Engineer: This site on the tRNA-binding domain of methionine--tRNA ligase from Halalkalibacterium halodurans mixes greasy side chains with positively charged ones. A binder has to cover the former without stranding the latter away from water or a polar partner.

The target sequence is: DFSKVELRIAEVIDAEPVKKADRLLKIQLDLGYEKRQVVSGIAKYYSPSDLIGKKVICVTNLKPVKLRGELSQGMILAGSEGDQLRLATVDGALPNGSLVK

The starting nanobody is: QVQLQESGGGLVQPGGSLRLSCAASGFTFRLYYMYWVRQAPEKGLEWVSTIFPFEDLTYYKDSVKGRFTVSRDNAKNTLYLQMNSLKPEDAAQYYCAKPDEVAEIDSTEGLSRGQGTQVTVSS

Computed backbone of the complex, before any changes:
């Protein structure tokens, strides 16, 4: 029962650029049991409108941090290759908050 | 009781390398962003690097980017700083730090530090 990183499905319900940080987006995630903000360095690859409604995989048990003054309560996973980045997701429908193993 | 113990400092010539280690205990290490900060004589604390809980995401002060690499081993509760191509301006006491509650990613405030380890760079 050693606690490990906890991963859950979340839905992006809003996203905005972070003021004076052109690579950061502040993203509102719906985890089903709660909503939370994460800050992610994906602005080069995704516009806010590209993100709304997407299912992402969120690390939910990190201690929070501030990036350019914005509270981040987690991390969303992505794959990258060269100058490409794509958000990690699931290949089918699962409720928000579902555990990822 | 949070404990952070840095080691690995020493004297090195310009262009040389050192690897710092920090043993951590008294908190759930793998869930915390971890920081390296440093202090040169007659200067305030200066942020050096921050690593996310999952070793792959790192932030660096511009003047050390490309030369320093922060890493962590969550199984051993240990934070590392590999310092290559050392310059006289890098000479300082280096501290491993964890946030008290919430800190800015590149902050020197709101952190708990160890005792530090001295890095000296001279010809």
């Amino acid at each position: 029962d050693f606690s490990k990183v906890e991963l859950r499905i979340a839905e992006v319900i809003d996203a905005e650029p972070v003021k004076k940080a052109d690579r950061l987006l502040k993203i509102q995630l719906d985890l089903g049991y709660e909503k939370r903000q994460v800050v992610s360095g994906i602005a080069k690859y995704y516009s806010p409108s590209d993100l709304i409604g997407k299912k992402v995989i969120c690390v939910t048990n990190l201690k929070p941090v501030k990036l350019r003054g914005e509270l981040s309560q987690g991390m969303i996973l992505a794959g990258s290759e060269g100058d490409q980045l794509r958000l990690a997701t699931v290949d089918g429908a699962l409720p928000n908050g579902s555990l990822v193993k | 009781q949070v404990q952070l113990q840095e080691s690995g400092g020493g004297l090195v010539q310009p262009g040389g390398s050192l690897r710092l280690s920090c043993a951590a205990s008294g908190f759930t290490f793998r869930l915390y962003y971890m920081y390296w900060v440093r202090q040169a004589p007659e200067k305030g604390l200066e942020w050096v690097s921050t690593i996310f809980p999952f070793e792959d995401l790192t932030y660096y002060k511009d003047s050390v980017k490309g030369r320093f690499t922060v890493s962590r081993d969550n199984a051993k509760n240990t934070l590392y700083l590999q310092m290559n191509s050392l310059k006289p301006e890098d000479a300082a006491q280096y501290y491993c730090a964890k946030p008290d509650e919430v800190a800015e990613i590149d902050s020197t405030e709101g952190l708990s530090r160890g005792q530090g380890t001295q890095v000296t760079v001279s010809s």

Analyst: Every structure and binding effect we discuss is computed rather than measured. Numbering runs sequentially along each chain, not by an antibody scheme. All swaps are in the binder, and each design is compared with the best so far, the reference.

Engineer: Which way does predicted affinity move with A103V?

Analyst: It stays about level, so the start remains the reference. This CDR3 residue makes a backbone-to-backbone hydrogen bond with target K66, which valine keeps, as suits a bond that uses no side chain. Binder Y59 also gains contact with target L67, without evident benefit.

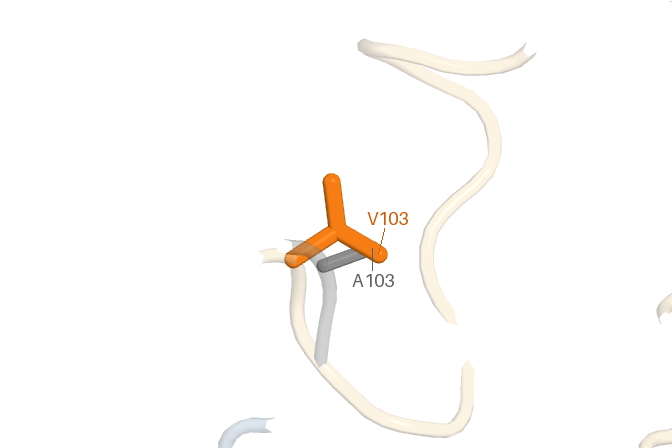
A103V has no target residue near enough to draw; close-ups show old side chains in gray, new ones in orange and target residues in blue. The close-ups each come from a single predicted structure, whose polar contacts are dashed; a bond that most other predictions lack is treated as absent in the text.

Engineer: Is modelled binding stronger or weaker with Y32W+E55Q?

Analyst: Stronger, and both swaps enter the reference. In CDR1, tryptophan lies against target K63 as tyrosine did, and its broader ring may cover the lysine's carbon chain better. Position 55 in CDR2 loses its charge but has no stable target contact either way. Neither swap can be credited alone.

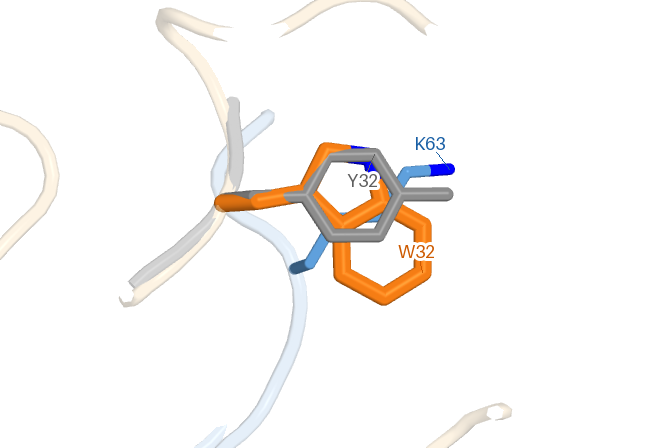
Y32W is shown with target K63.

Engineer: Does predicted binding rise after R30L?

Analyst: Yes, it rises, and L30 is carried forward. Both side chains at this CDR1 position rest against target K4. Leucine plausibly keeps the nonpolar contact while removing a positive charge from beside the lysine.

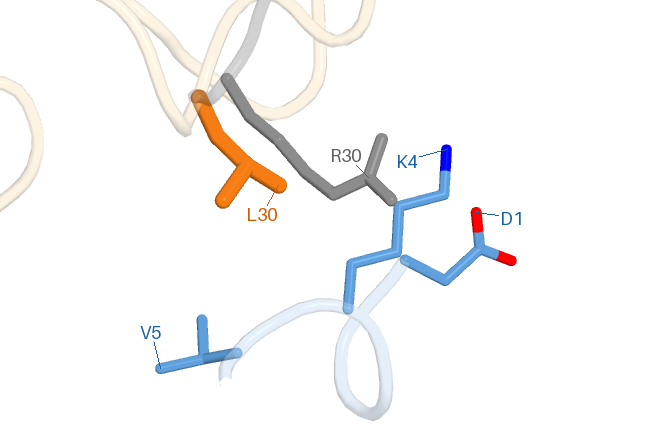
R30L is shown with target D1, K4 and V5.

Engineer: Does L31Y+Y35W make the binder less effective?

Analyst: No, it is predicted to be about equally effective, and neither CDR1 swap is kept. Y31 trades leucine's contact with target N61 for a hydrogen bond to the backbone of target K4, retaining the backbone bond with target K63. Position 35 only grazes target V65 with either ring. Binder E104 gains contact with target L67, but the changes bring no net advantage.

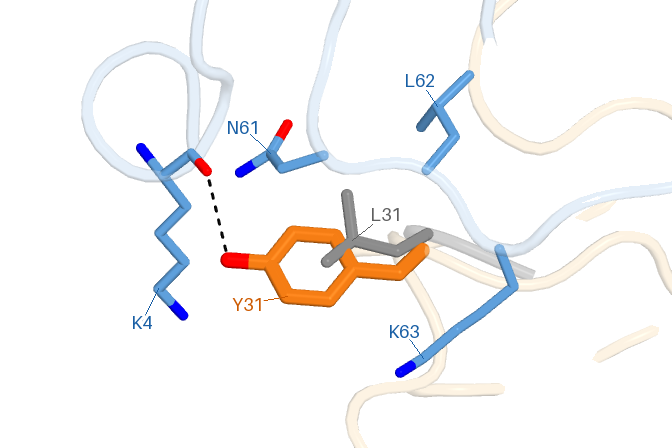
L31Y is shown with target K4, N61, L62 and K63.

Engineer: Does E104D help or hurt?

Analyst: It hurts predicted binding, so E104 stays. This CDR3 glutamate lies along target K66 and R68 and hydrogen-bonds to the backbone of target R68 and G69. Aspartate retains only the K66 contact, although binder I105 now meets target L67. The charge is unchanged, so the likely problem is reach: aspartate is one carbon shorter.

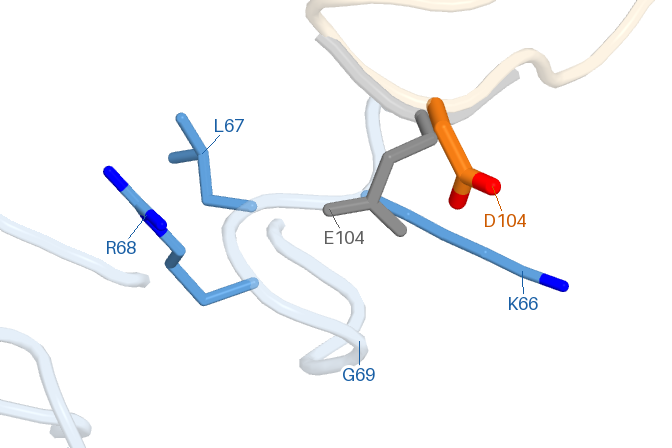
E104D is shown with target K66, L67, R68 and G69.

Engineer: What would you anticipate from A103G?

Analyst: A decline in computed binding, so the reference stands. Glycine keeps the backbone bond to target K66, but binder L31 loses its own to target K63, while binder T28 and L30 gain contacts with target K4 and V5, respectively. Glycine's flexibility may loosen CDR3 and shift how the binder sits.

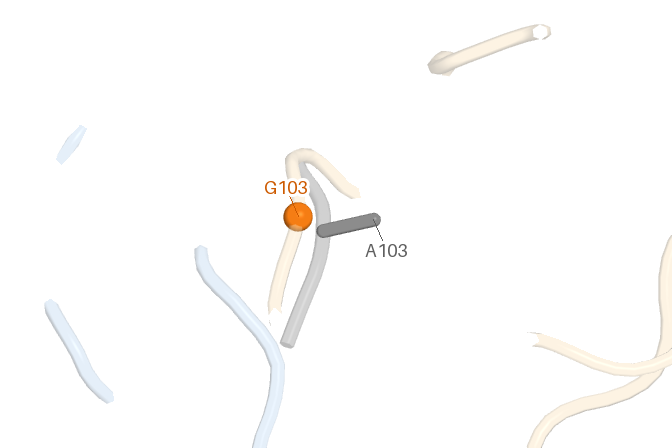
A103G is shown with no target residue near enough to draw.

Engineer: Where does affinity go with Y33L?

Analyst: Sharply downward in the prediction, so Y33 stays in CDR1. Leucine still touches target V65, but binder L31 loses its backbone bond with target K63, and binder E104 loses both its packing and its hydrogen bond with target R68. New contacts from binder L30 to target V5 and binder F52 to target V65 and L67 do not compensate. The tyrosine may help seat both CDR1 and CDR3.

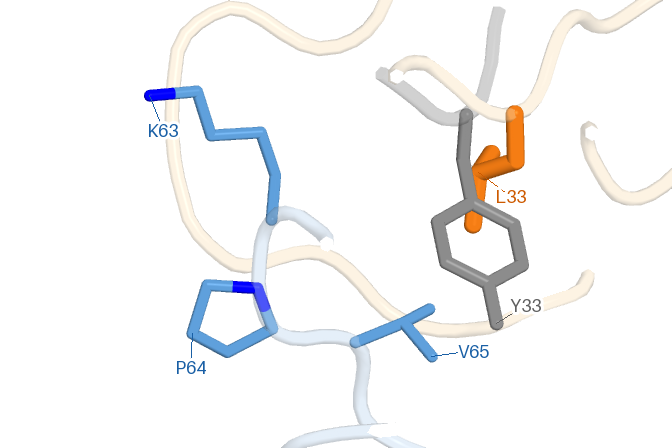
Y33L is shown with target K63, P64 and V65.

Engineer: Stronger or weaker for Y33E?

Analyst: Much weaker, as modelled, and the swap is dropped. Tyrosine covers target V65, whereas the glutamate design cannot be placed reliably, leaving its contacts unknown. A charged carboxylate is probably a poor substitute for a ring against valine.

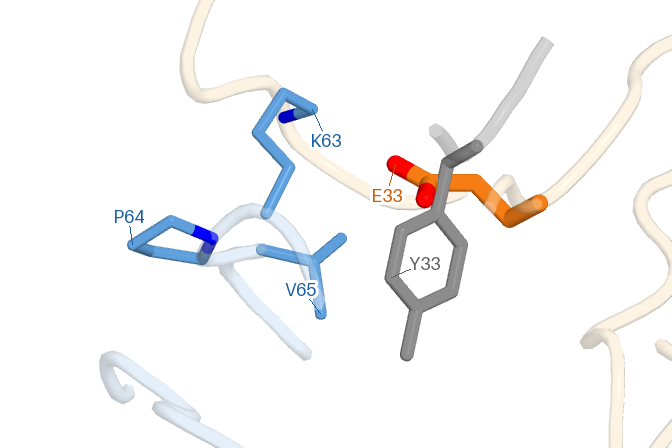
Y33E is shown with target K63, P64 and V65.

Engineer: Does binding rise with F54V?

Analyst: No, it is predicted to stay flat, and F54 remains. This CDR2 phenylalanine touches target V5, L62 and M75, and valine keeps the latter two. A smaller hydrophobic group seems sufficient for this greasy patch.

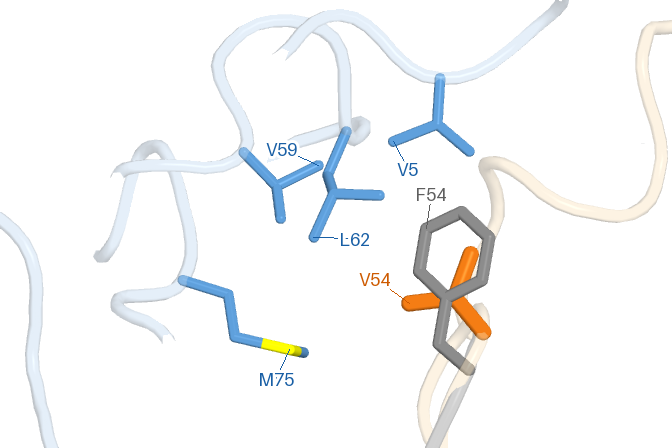
F54V is shown with target V5, V59, L62 and M75.

Engineer: Is the binder less effective with F52S?

Analyst: No, it is predicted to be more effective, and S52 joins the reference. Neither the reference's phenylalanine nor the serine holds a lasting target contact from this CDR2 position. Binder L31 gains contact with target L62, so removing bulk may let the neighbouring loop settle, though the contacts offer no direct explanation.

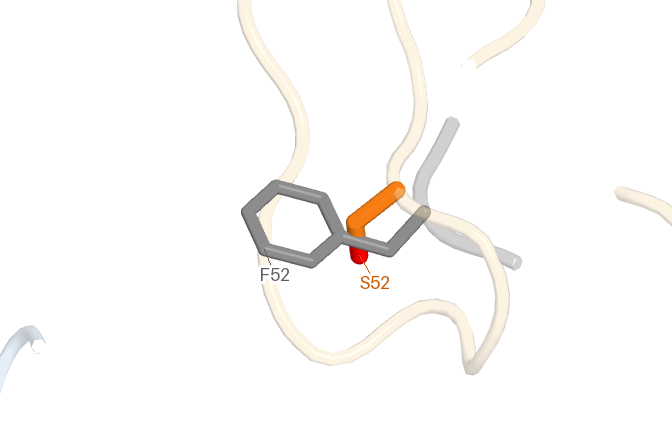
F52S is shown with no target residue near enough to draw.

Engineer: Does E101K+E104D help or hurt?

Analyst: It hurts modelled binding, and both CDR3 swaps are dropped. Position 101 only brushes target P64 with either charge. D104 again keeps target K66 but gives up the R68 contact and the bonds to the target backbone at R68 and G69. That loss could account for the decline, and the lysine does not rescue it.

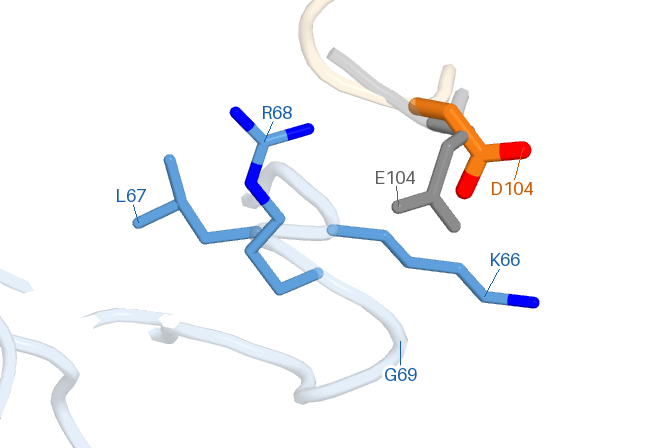
E104D is shown with target K66, L67, R68 and G69.

Engineer: What do you expect from Y33L+E104H?

Analyst: A steep decline in predicted binding, leaving the reference unchanged. The swaps replace both the ring on target V65 and the carboxylate that reaches target R68 and G69, and no trustworthy bound arrangement emerges. Y33L is already very damaging alone, so histidine's share is unclear.

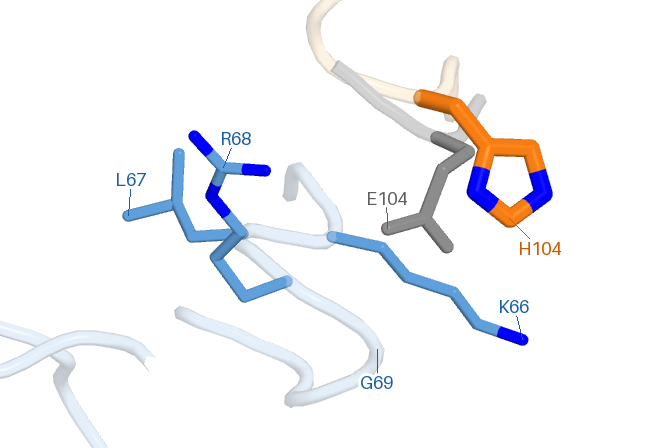
E104H is shown with target K66, L67, R68 and G69.

Engineer: Which direction does affinity take with W32E?

Analyst: Far downward, by prediction, so W32 stays. Glutamate still touches target K63 and even forms a salt bridge with it, while binder L30 and V102 gain contacts with target V5 and K66, respectively. However, binder K98 now sits close to target K63, positive against positive. That repulsion and the lost aromatic surface may outweigh the salt bridge.

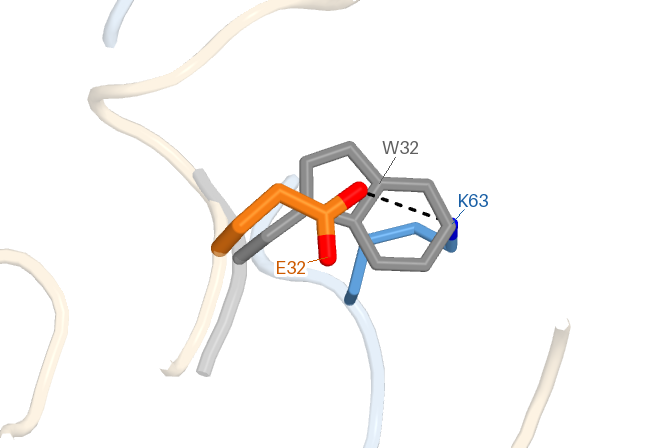
W32E is shown with target K63.

Engineer: Pick the word for T28I+W32Y: stronger or weaker?

Analyst: Weaker in the model, so neither is kept. Position 28 in CDR1 scarcely reaches target K4 before or after, and Y32 still lies on target K63. The same L30 and V102 contacts appear, but binder E104 loses its bond to the backbone of target R68. This fits a preference for tryptophan at 32, although T28I may contribute.

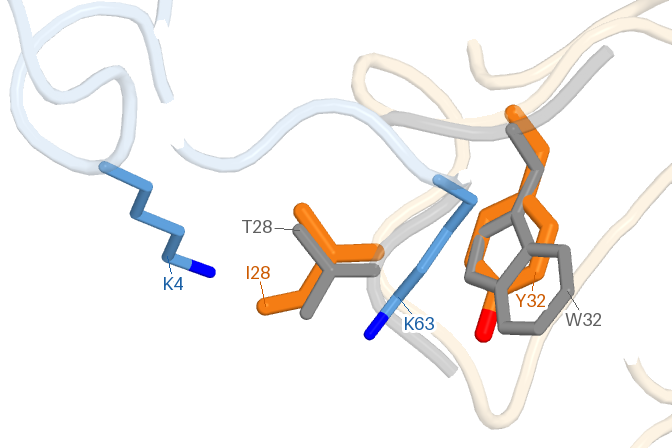
W32Y and T28I are shown with target K4 and K63.

Engineer: Does binding rise after W32P+V102I?

Analyst: No, computed binding falls, and the reference holds. In CDR3, isoleucine keeps valine's contacts with target P64 and V65 and adds target K66 and L71. Proline still touches target K63, but it has no aromatic face and restricts the backbone. It may be masking a benefit from I102, but the two effects cannot be separated.

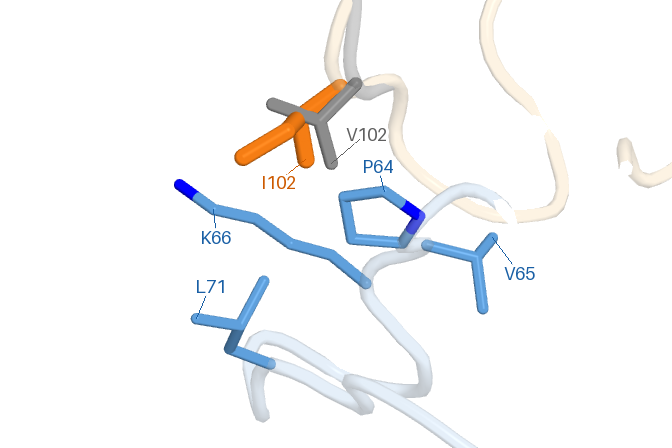
V102I is shown with target P64, V65, K66 and L71.

Engineer: Does Y59F+A103V leave the binder less effective?

Analyst: No, it is predicted to be more effective and becomes the reference. F59 in CDR2 rests on target L67 as tyrosine did, V103 keeps the backbone bond with target K66, and binder V102 gains contact with that lysine. Losing the hydroxyl may suit the nonpolar leucine. A103V alone is neutral in the starting design, but the background now differs, so the gain belongs to the pair.

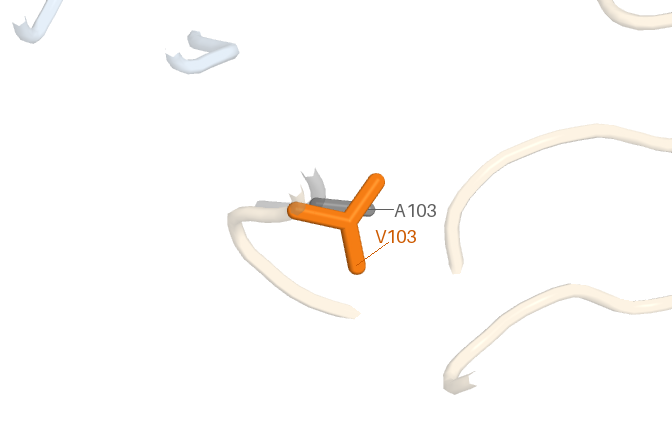
A103V is shown with no target residue near enough to draw.

Engineer: Does D56V+E104I help or hurt?

Analyst: It hurts predicted binding badly, and both are dropped. In the reference, D56 in CDR2 touches target M75, and binder E104 bonds to the target backbone. The new design has no dependable placement. Isoleucine's side chain cannot make those hydrogen bonds, a plausible cause, though D56V may also matter.

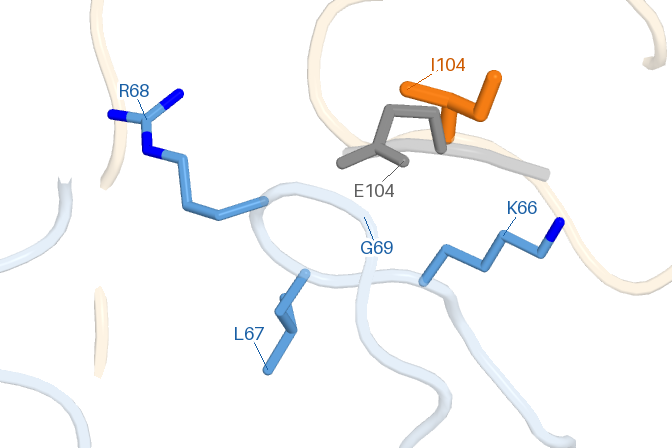
E104I is shown with target K66, L67, R68 and G69.

Engineer: Which design is best overall?

Analyst: The one carrying R30L+Y32W+F52S+E55Q+Y59F+A103V. It is predicted to bind far better than the start, with a confidently modelled interface.

Its sequence is: QVQLQESGGGLVQPGGSLRLSCAASGFTFLLWYMYWVRQAPEKGLEWVSTISPFQDLTFYKDSVKGRFTVSRDNAKNTLYLQMNSLKPEDAAQYYCAKPDEVVEIDSTEGLSRGQGTQVTVSS

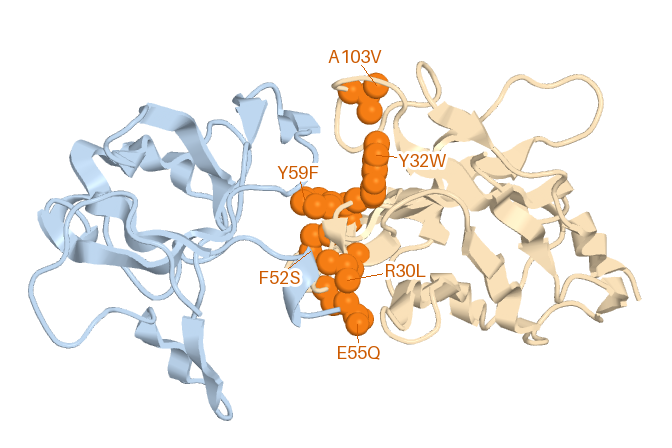
The final complex shows the target in pale blue and the binder in pale orange, with side chains changed from the start as orange spheres.

Engineer: So what does this target want from a binder?

Analyst: The predictions favor a grip along the target stretch from K63 to G69. Binder L31 bonds backbone to backbone with target K63, as binder 103 and I105 do with target K66. Among binder side chains, they favor tryptophan at 32 against target K63, tyrosine at 33 on target V65, and glutamate at 104, long enough to reach the backbone of target R68 and G69.

Around that core, they favor leucine over arginine at binder 30, a small serine at 52, and phenylalanine at 59 together with valine at 103, while 54 accepts either phenylalanine or valine. They argue against shortening E104, putting glycine at 103, or giving up the rings at 32 and 33, even in exchange for a salt bridge.